How does a protein get a grip on a surface that is part oily, part polar and part charged? That was the problem posed by this site on a bacterial YdhG-like domain-containing protein, where strands bearing tyrosines meet loops that mix hydrophobic side chains with basic ones.

The target had this sequence: MPGWKRQIGQRIDAIVTRVCPDVQKAVKWNTPLYGKEDGRFFAMYCYRNYVQLTFLRGTSLTPVPPVSSKMEGTRYVHIRENDVLDEALIADWIVQASRLPGVKL

The binder, a nanobody of 119 residues, started as: EVQLVESGGGLVQPGGSLRLSCAASGFPFILYIMSWVRQAPGKGLEWIGRIDFFGGTNYNPSLQSLVTISRDNSKNTLYLQMNSLRAEDTATYYCARSALTPDEEGDYWGQGTTVTVSS

The two are predicted to dock like this:
């Protein structure tokens, strides 16, 4: 795994922990899942060419994350090696997602 | 490395029931729409149904009374329950992972498991 994906993953995990101190974390197949008592609200995964942030109820966020899904309601952010990371926006998305109903995963 | 491995096929009598399994690895199974498809000998592919990661299912209307799709995310396993099996249900059954975003290269398929419905 290229180090740039690991660094992005660590930065995103730090943001989640900072804005959601009570977050429940799990990892399966290198897929960090972030949740609360009523279910999951956020995940990430390292694909070959990008890190994917998954907002399970992403269409309910403001602004709506940019990458569409065939799964209704879900939106993604794709982060590539040379992207400038808007950490403030990502933090805001995570806070909003944490306040929506969770998804049993 | 993405892998989908179907199992549970075999010989079953007409009227019987069978549960097929699909073990998934190498991708975040919990976050994918998963499907079952079958191919009878000498026939084209027939879509059976799908299950999303919220647990919602959609089925081929011609099969919906005979099949149930479920998933166990703790085991990364997809299931197909089939009831009241008939000779025409003889086929190779495949599980599939659906592409979800424009950046994905398309669906990924398993190697299949064969079900034979015969006396």
């Amino acid at each position: 795994m290229p180090g740039w994906k690991r660094q992005i993953g660590q930065r995103i995990d730090a943001i989640v922990t900072r804005v959601c101190p009570d977050v429940q974390k799990a990892v399966k197949w290198n897929t960090p899942l972030y949740g609360k008592e009523d279910g999951r609200f956020f995940a990430m995964y390292c694909y070959r060419n990008y890190v994917q942030l998954t907002f399970l109820r992403g269409t309910s966020l403001t602004p709506v994350p940019p990458v569409s899904s065939k799964m209704e309601g879900t939106r993604y952010v794709h982060i590539r090696e040379n992207d400038v990371l808007d950490e403030a926006l990502i933090a805001d998305w995570i806070v909003q997602a944490s306040r929506l109903p969770g998804v049993k995963l | 490395e993405v892998q989908l491995v179907e199992s549970g096929g075999g010989l079953v009598q007409p009227g019987g029931s069978l549960r097929l399994s699909c073990a998934a690895s190498g991708f975040p199974f919990i976050l994918y729409i998963m499907s079952w498809v079958r191919q009878a000998p000498g026939k084209g592919l027939e879509w059976i149904g799908r299950i999303d990661f919220f647990g919602g299912t959609n089925y081929n209307p011609s099969l919906q009374s005979l099949v149930t799709i479920s998933r166990d995310n703790s085991k990364n396993t997809l299931y197909l329950q089939m009831n009241s099996l008939r000779a025409e249900d003889t086929a190779t059954y495949y599980c599939a992972r659906s592409a979800l975003t424009p950046d994905e290269e398309g669906d990924y398929w398993g190697q299949g498991t064969t079900v034979t419905v015969s006396s």

Every structure and binding change I describe was computed by a model, and none was measured. Residues are numbered sequentially along each chain, without an antibody scheme. Each mutant was made from, and compared with, the best design up to that point, which I call the working design.

Incorporating glutamate in place of Ser98, in CDR3, was predicted to boost affinity. The serine had made no lasting contact, whereas the longer, negatively charged glutamate formed a salt bridge with the target's Lys70. That lysine also came to rest against binder Ile33 and near binder Arg50, a like charge. The new attractions apparently outweighed any repulsion, and Glu98 joined the working design.

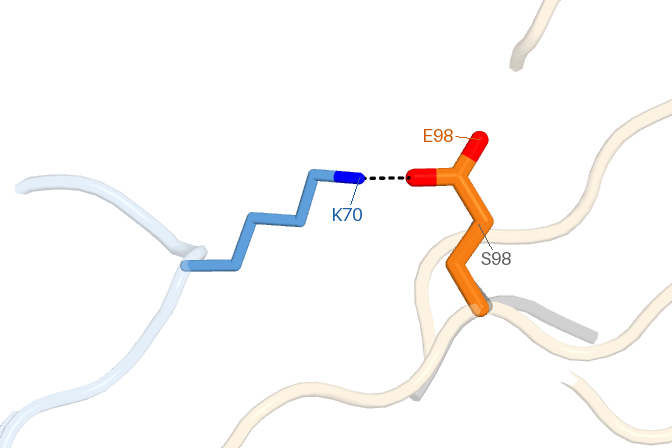
Glutamate in place of Ser98 is shown beside target Lys70, with the old side chain gray, the new one orange and the target blue. Here and below, any dashes link polar atoms that lie close in one sampled model; only those that persist from model to model count as bonds in the text.

With tyrosine in place of Phe54, in CDR2, the mutant's predicted affinity increased. The ring still lay against target Met71 and Val103, and now reached Leu105 as well. Tyrosine preserves the aromatic face while extending it with a hydroxyl, which probably let it cover more of this loop surface. This change was also kept.

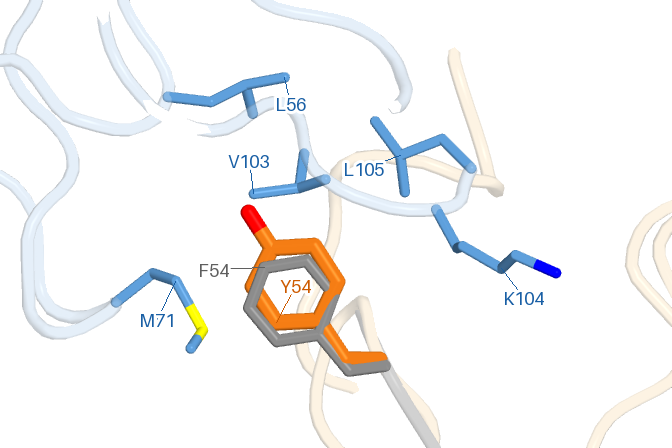
Tyrosine in place of Phe54 is shown with target Leu56, Met71, Val103, Lys104 and Leu105.

The computed outcome of methionine in place of Leu31, in CDR1, was a loss of binding. Leucine had only grazed target Thr31, Ala43, Thr54, Leu56 and Leu105, while methionine settled against Leu56 and Leu105. Those closer contacts did not explain the loss, though ordering a more flexible side chain may have carried a cost. Leu31 stayed.

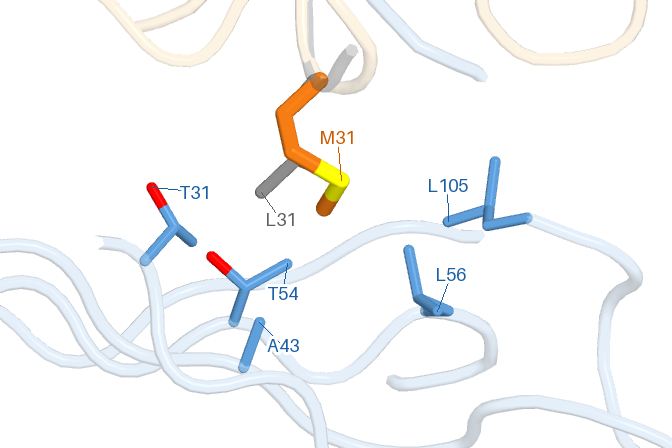
Methionine in place of Leu31 is shown among target Thr31, Ala43, Thr54, Leu56 and Leu105.

Putting leucine in place of Pro28, also in CDR1, was predicted to reduce affinity sharply. Like proline, leucine sat against target Thr31 and Tyr45. Backbone hydrogen bonds even appeared, from Leu28 to target Tyr47 and from binder Phe27 to target Tyr45. Meanwhile, binder Leu31 gained contact with target Thr54 and Leu56, and binder Phe53 lost its hold on that same Leu56. Proline restricts the backbone, so I suspect its removal let the loop rearrange unfavorably. The change was dropped.

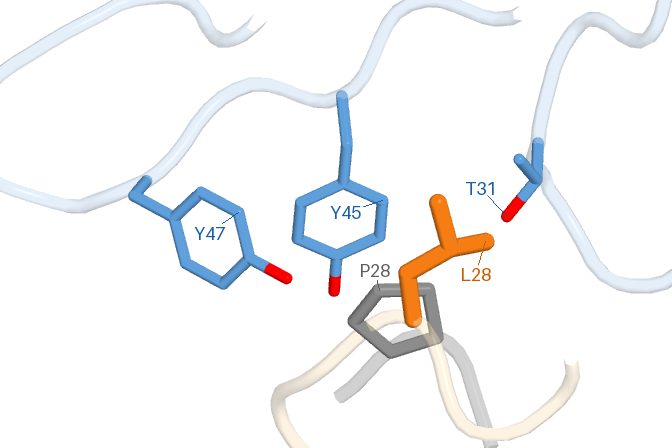
Leucine in place of Pro28 is shown with target Thr31, Tyr45 and Tyr47.

With alanine in place of Pro28 and histidine in place of Tyr32, both in CDR1, modelled affinity decreased greatly. In the working design, the proline met target Thr31 and Tyr45, and the tyrosine hydrogen-bonded to target Tyr47. The mutant could not be placed reliably on the target, and the loss could not be assigned to either change alone. Neither was kept.

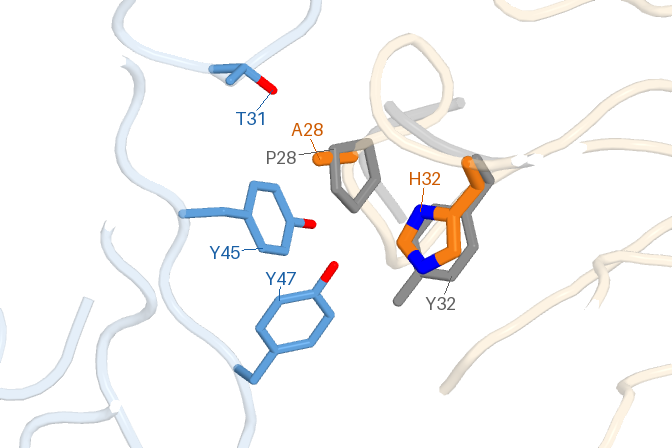
Alanine in place of Pro28 and histidine in place of Tyr32 are shown with target Thr31, Tyr45 and Tyr47.

The predicted outcome of tyrosine in place of Pro28 was a large loss of binding. No dependable bound structure emerged, but a bulky ring may have been hard to fit where compact proline met target Thr31 and Tyr45. Every mutant lacking this proline had fared badly, whether the replacement was small or large, consistent with a role in shaping the loop. Pro28 remained.

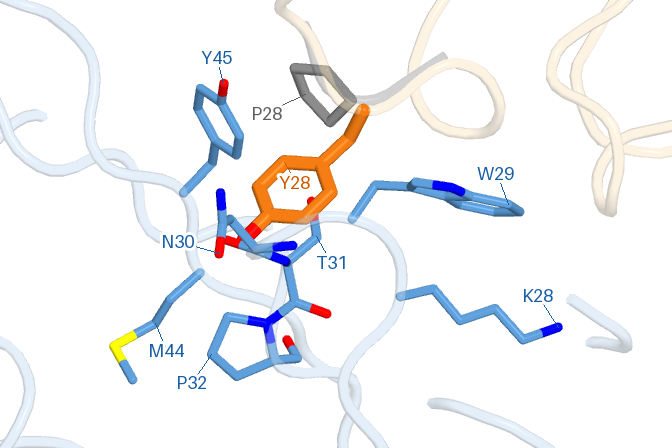
Tyrosine in place of Pro28 is laid onto the earlier design's pose, near target residues including Trp29, Thr31 and Tyr45.

Incorporating arginine in place of Tyr32 was predicted to leave affinity essentially unaltered. Arginine kept the hydrogen bond to target Tyr47, suggesting that a long polar side chain could do this job without an aromatic ring. With no clear gain, the working design retained tyrosine.

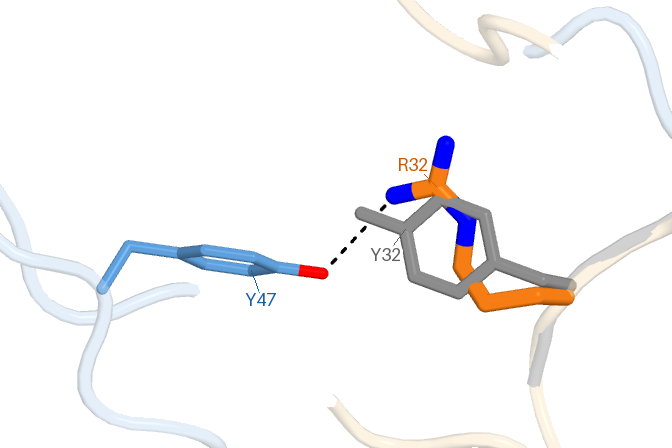
Arginine in place of Tyr32 is shown beside target Tyr47.

For the mutant with serine in place of Gly26 and valine in place of Phe27, computed affinity fell steeply. Both original CDR1 residues had merely brushed target Tyr45, and the mutant's binding geometry was uncertain, so contacts offered little explanation. Losing glycine's backbone freedom, or exchanging a large ring for a short branched side chain, might have distorted the loop. Both changes were discarded.

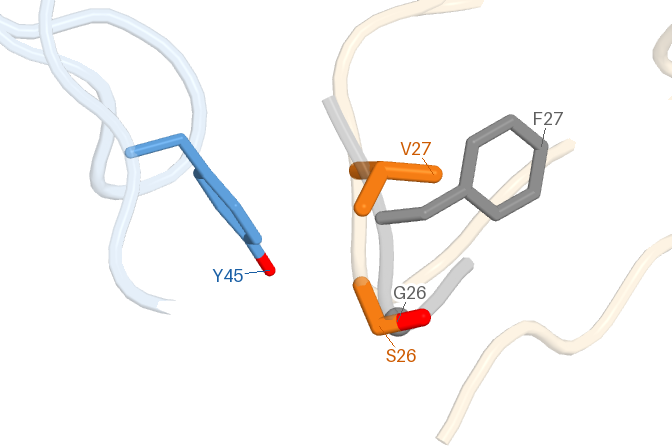
Serine in place of Gly26 and valine in place of Phe27 are shown with target Tyr45.

The modelled outcome of aspartate in place of Thr101, in CDR3, was no real change in binding. Aspartate rested on target Val67 and Tyr76, just as threonine had. A side chain of similar size was apparently tolerated even with a charge, though that charge found no salt bridge. Thr101 stayed.

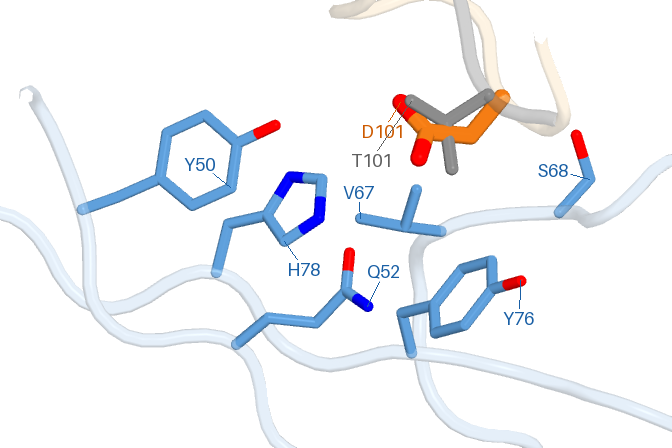
Aspartate in place of Thr101 is shown with target residues including Val67, Tyr76 and His78.

Introducing asparagine in place of Leu100, next door in CDR3, was predicted to weaken binding greatly. The hydrogen bond between this residue's backbone and that of target Lys70 survived, and asparagine added one to target Tyr76. Elsewhere, binder Ser74 gained packing and a backbone hydrogen bond with target Trp29. None of this accounted for the loss. Perhaps stripping water from the amide cost more than its new bond repaid. Leucine was retained.

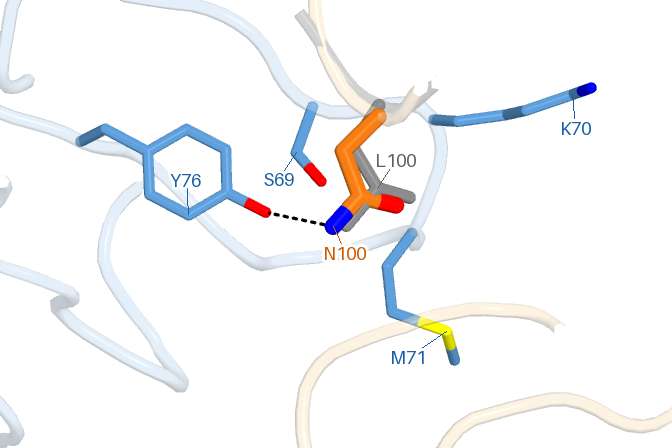
Asparagine in place of Leu100 is shown with target Ser69, Lys70, Met71 and Tyr76.

With phenylalanine in place of Ile33, in CDR1, predicted affinity dropped a long way. Isoleucine had nestled against target Lys70 and Met71, both of which offer nonpolar stretches of side chain. The mutant gave no trustworthy complex, so I can only infer that the rigid ring fitted that space poorly. It was set aside.

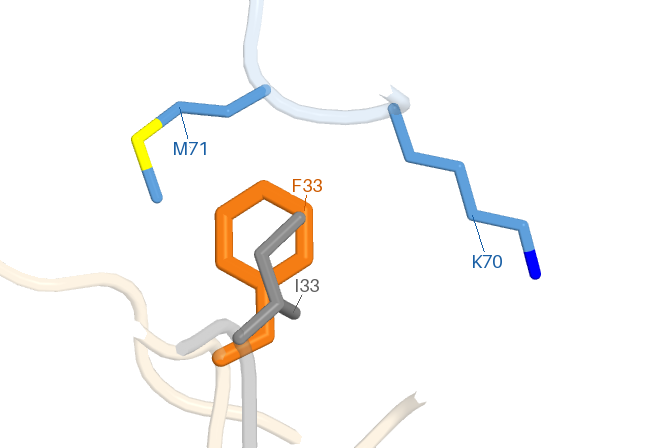
Phenylalanine in place of Ile33 is shown with target Lys70 and Met71.

The result of methionine in place of Ile33 was a predicted loss of binding, though a smaller one than with phenylalanine. Methionine still touched target Lys70 and Met71. Since both replacements were hydrophobic, the position seemed to depend on isoleucine's compact, branched shape, and the working design kept it.

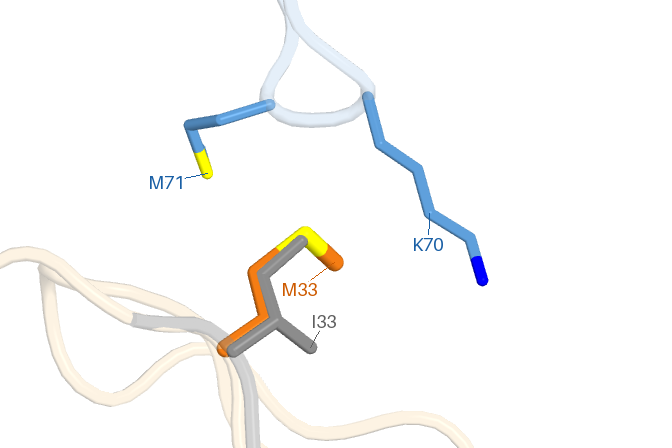
Methionine in place of Ile33 is shown with target Lys70 and Met71.

Incorporating methionine in place of Phe27 left computed affinity about where it was. Either side chain made only glancing contact with target Tyr45. The aromatic ring therefore looked dispensable, although this did not settle whether serine, valine or both had hurt the earlier double mutant. Phe27 remained.

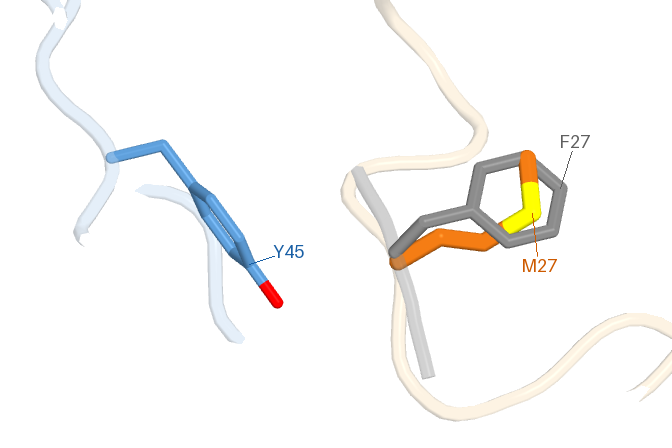
Methionine in place of Phe27 is shown beside target Tyr45.

With tryptophan in place of both Glu98 and Thr101, the mutant's modelled affinity decreased severely. Glutamate's salt bridge to target Lys70 was no longer possible, and a very large ring replaced the threonine that had fitted against target Val67 and Tyr76. Either could have mattered, and the model found no convincing bound arrangement. Neither change went forward.

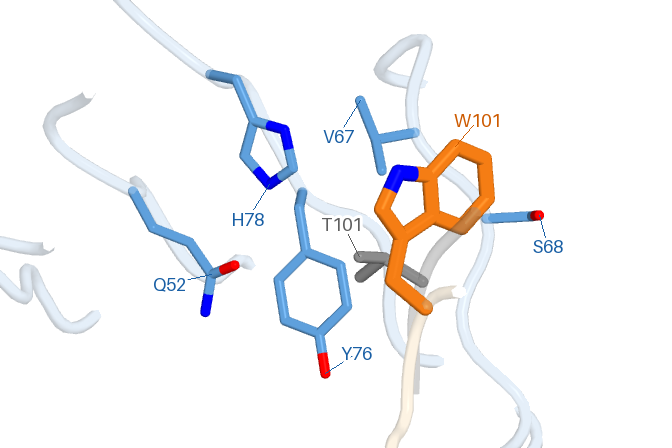
Tryptophan in place of Thr101 is shown with target Gln52, Val67, Ser68, Tyr76 and His78.

The predicted outcome of alanine in place of Tyr54, together with tyrosine in place of Thr101, was a heavy loss of binding. Alanine removed the ring that had covered target Met71, Val103 and Leu105, while tyrosine added bulk where threonine had met target Val67 and Tyr76. The mutant's placement was unreliable, and it was dropped. Crowding at binder position 101 was plausible, but no mutant tested a large residue there alone.

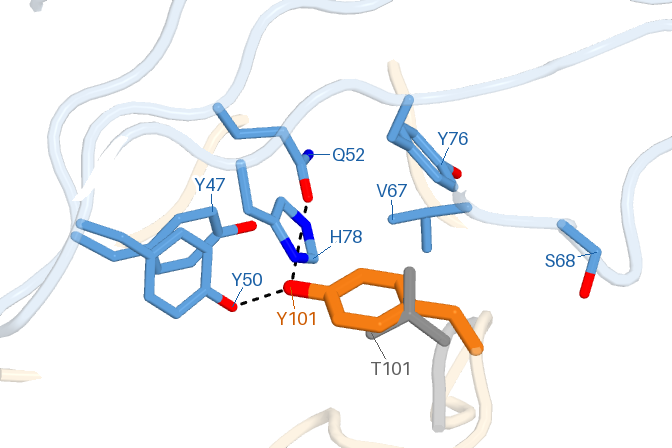
Tyrosine in place of Thr101 is shown with target residues including Tyr50, Val67, Tyr76 and His78.

Incorporating serine in place of Pro102 and glutamate in place of Asp103, both in CDR3, was predicted to raise affinity. Proline had skimmed target Ser68, and serine made no persistent contact. Glutamate preserved aspartate's salt bridge to target Arg80 and its packing against His78, but lost the hydrogen bond to that histidine. The contacts thus left the gain unexplained. A freer backbone, a longer acidic side chain or both may have eased the charge pairing. The two changes were kept together.

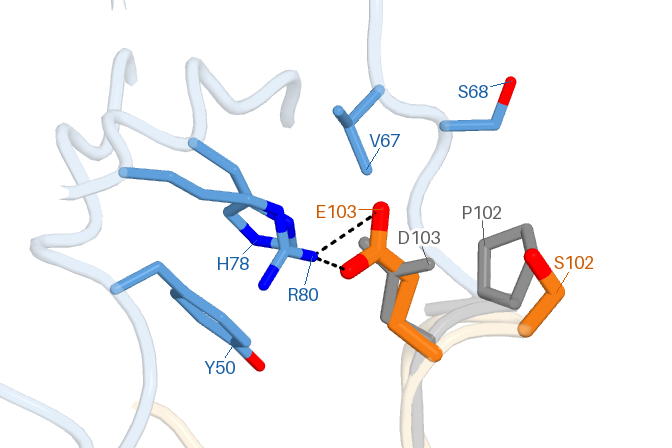
Serine in place of Pro102 and glutamate in place of Asp103 are shown with target Tyr50, Val67, Ser68, His78 and Arg80.

That mutant, carrying Tyr54, Glu98, Ser102 and Glu103, was the best of the series. Its interface was modelled with confidence, and it was predicted to bind far better than the starting design.

Its sequence was: EVQLVESGGGLVQPGGSLRLSCAASGFPFILYIMSWVRQAPGKGLEWIGRIDFYGGTNYNPSLQSLVTISRDNSKNTLYLQMNSLRAEDTATYYCAREALTSEEEGDYWGQGTTVTVSS

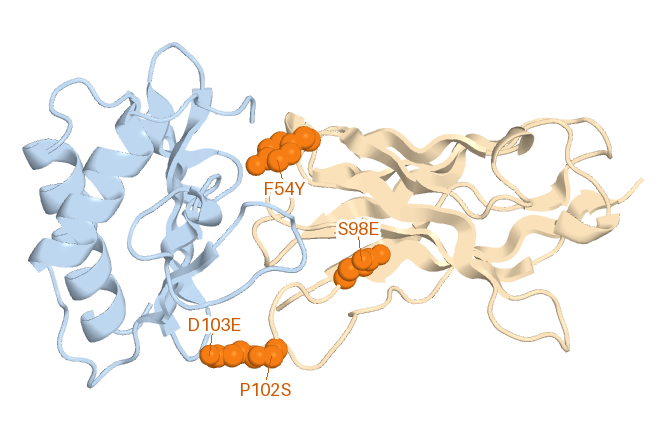
The whole final complex is shown with the target pale blue, the binder pale orange and the side chains that differ from the start as orange spheres.

So what did this target want from a binder? The predictions favored acidic side chains at binder positions 98 and 103, paired with target Lys70 and Arg80, with Glu103 accompanied by Ser102. Around target Met71 they favored closely fitted packing from the binder's branched Ile33 and aromatic Phe53 and Tyr54, the tyrosine extending to target Leu105. Along the strands, they favored binder Pro28 against target Thr31 and Tyr45, and a hydrogen-bonding tyrosine or arginine at position 32 facing target Tyr47. In CDR3, leucine was preferred at 100, and a small threonine or aspartate served at 101.

The changes to avoid in the binder, by these predictions, were replacing Pro28, reshaping Ile33, and putting methionine at 31 or asparagine at 100. Altering Gly26 and Phe27 together also looked risky, as did large rings at 101, although that evidence came only from double mutants. Several mutants gained contacts and still lost predicted affinity, so an extra hydrogen bond seemed a poor trade for a side chain that already fitted.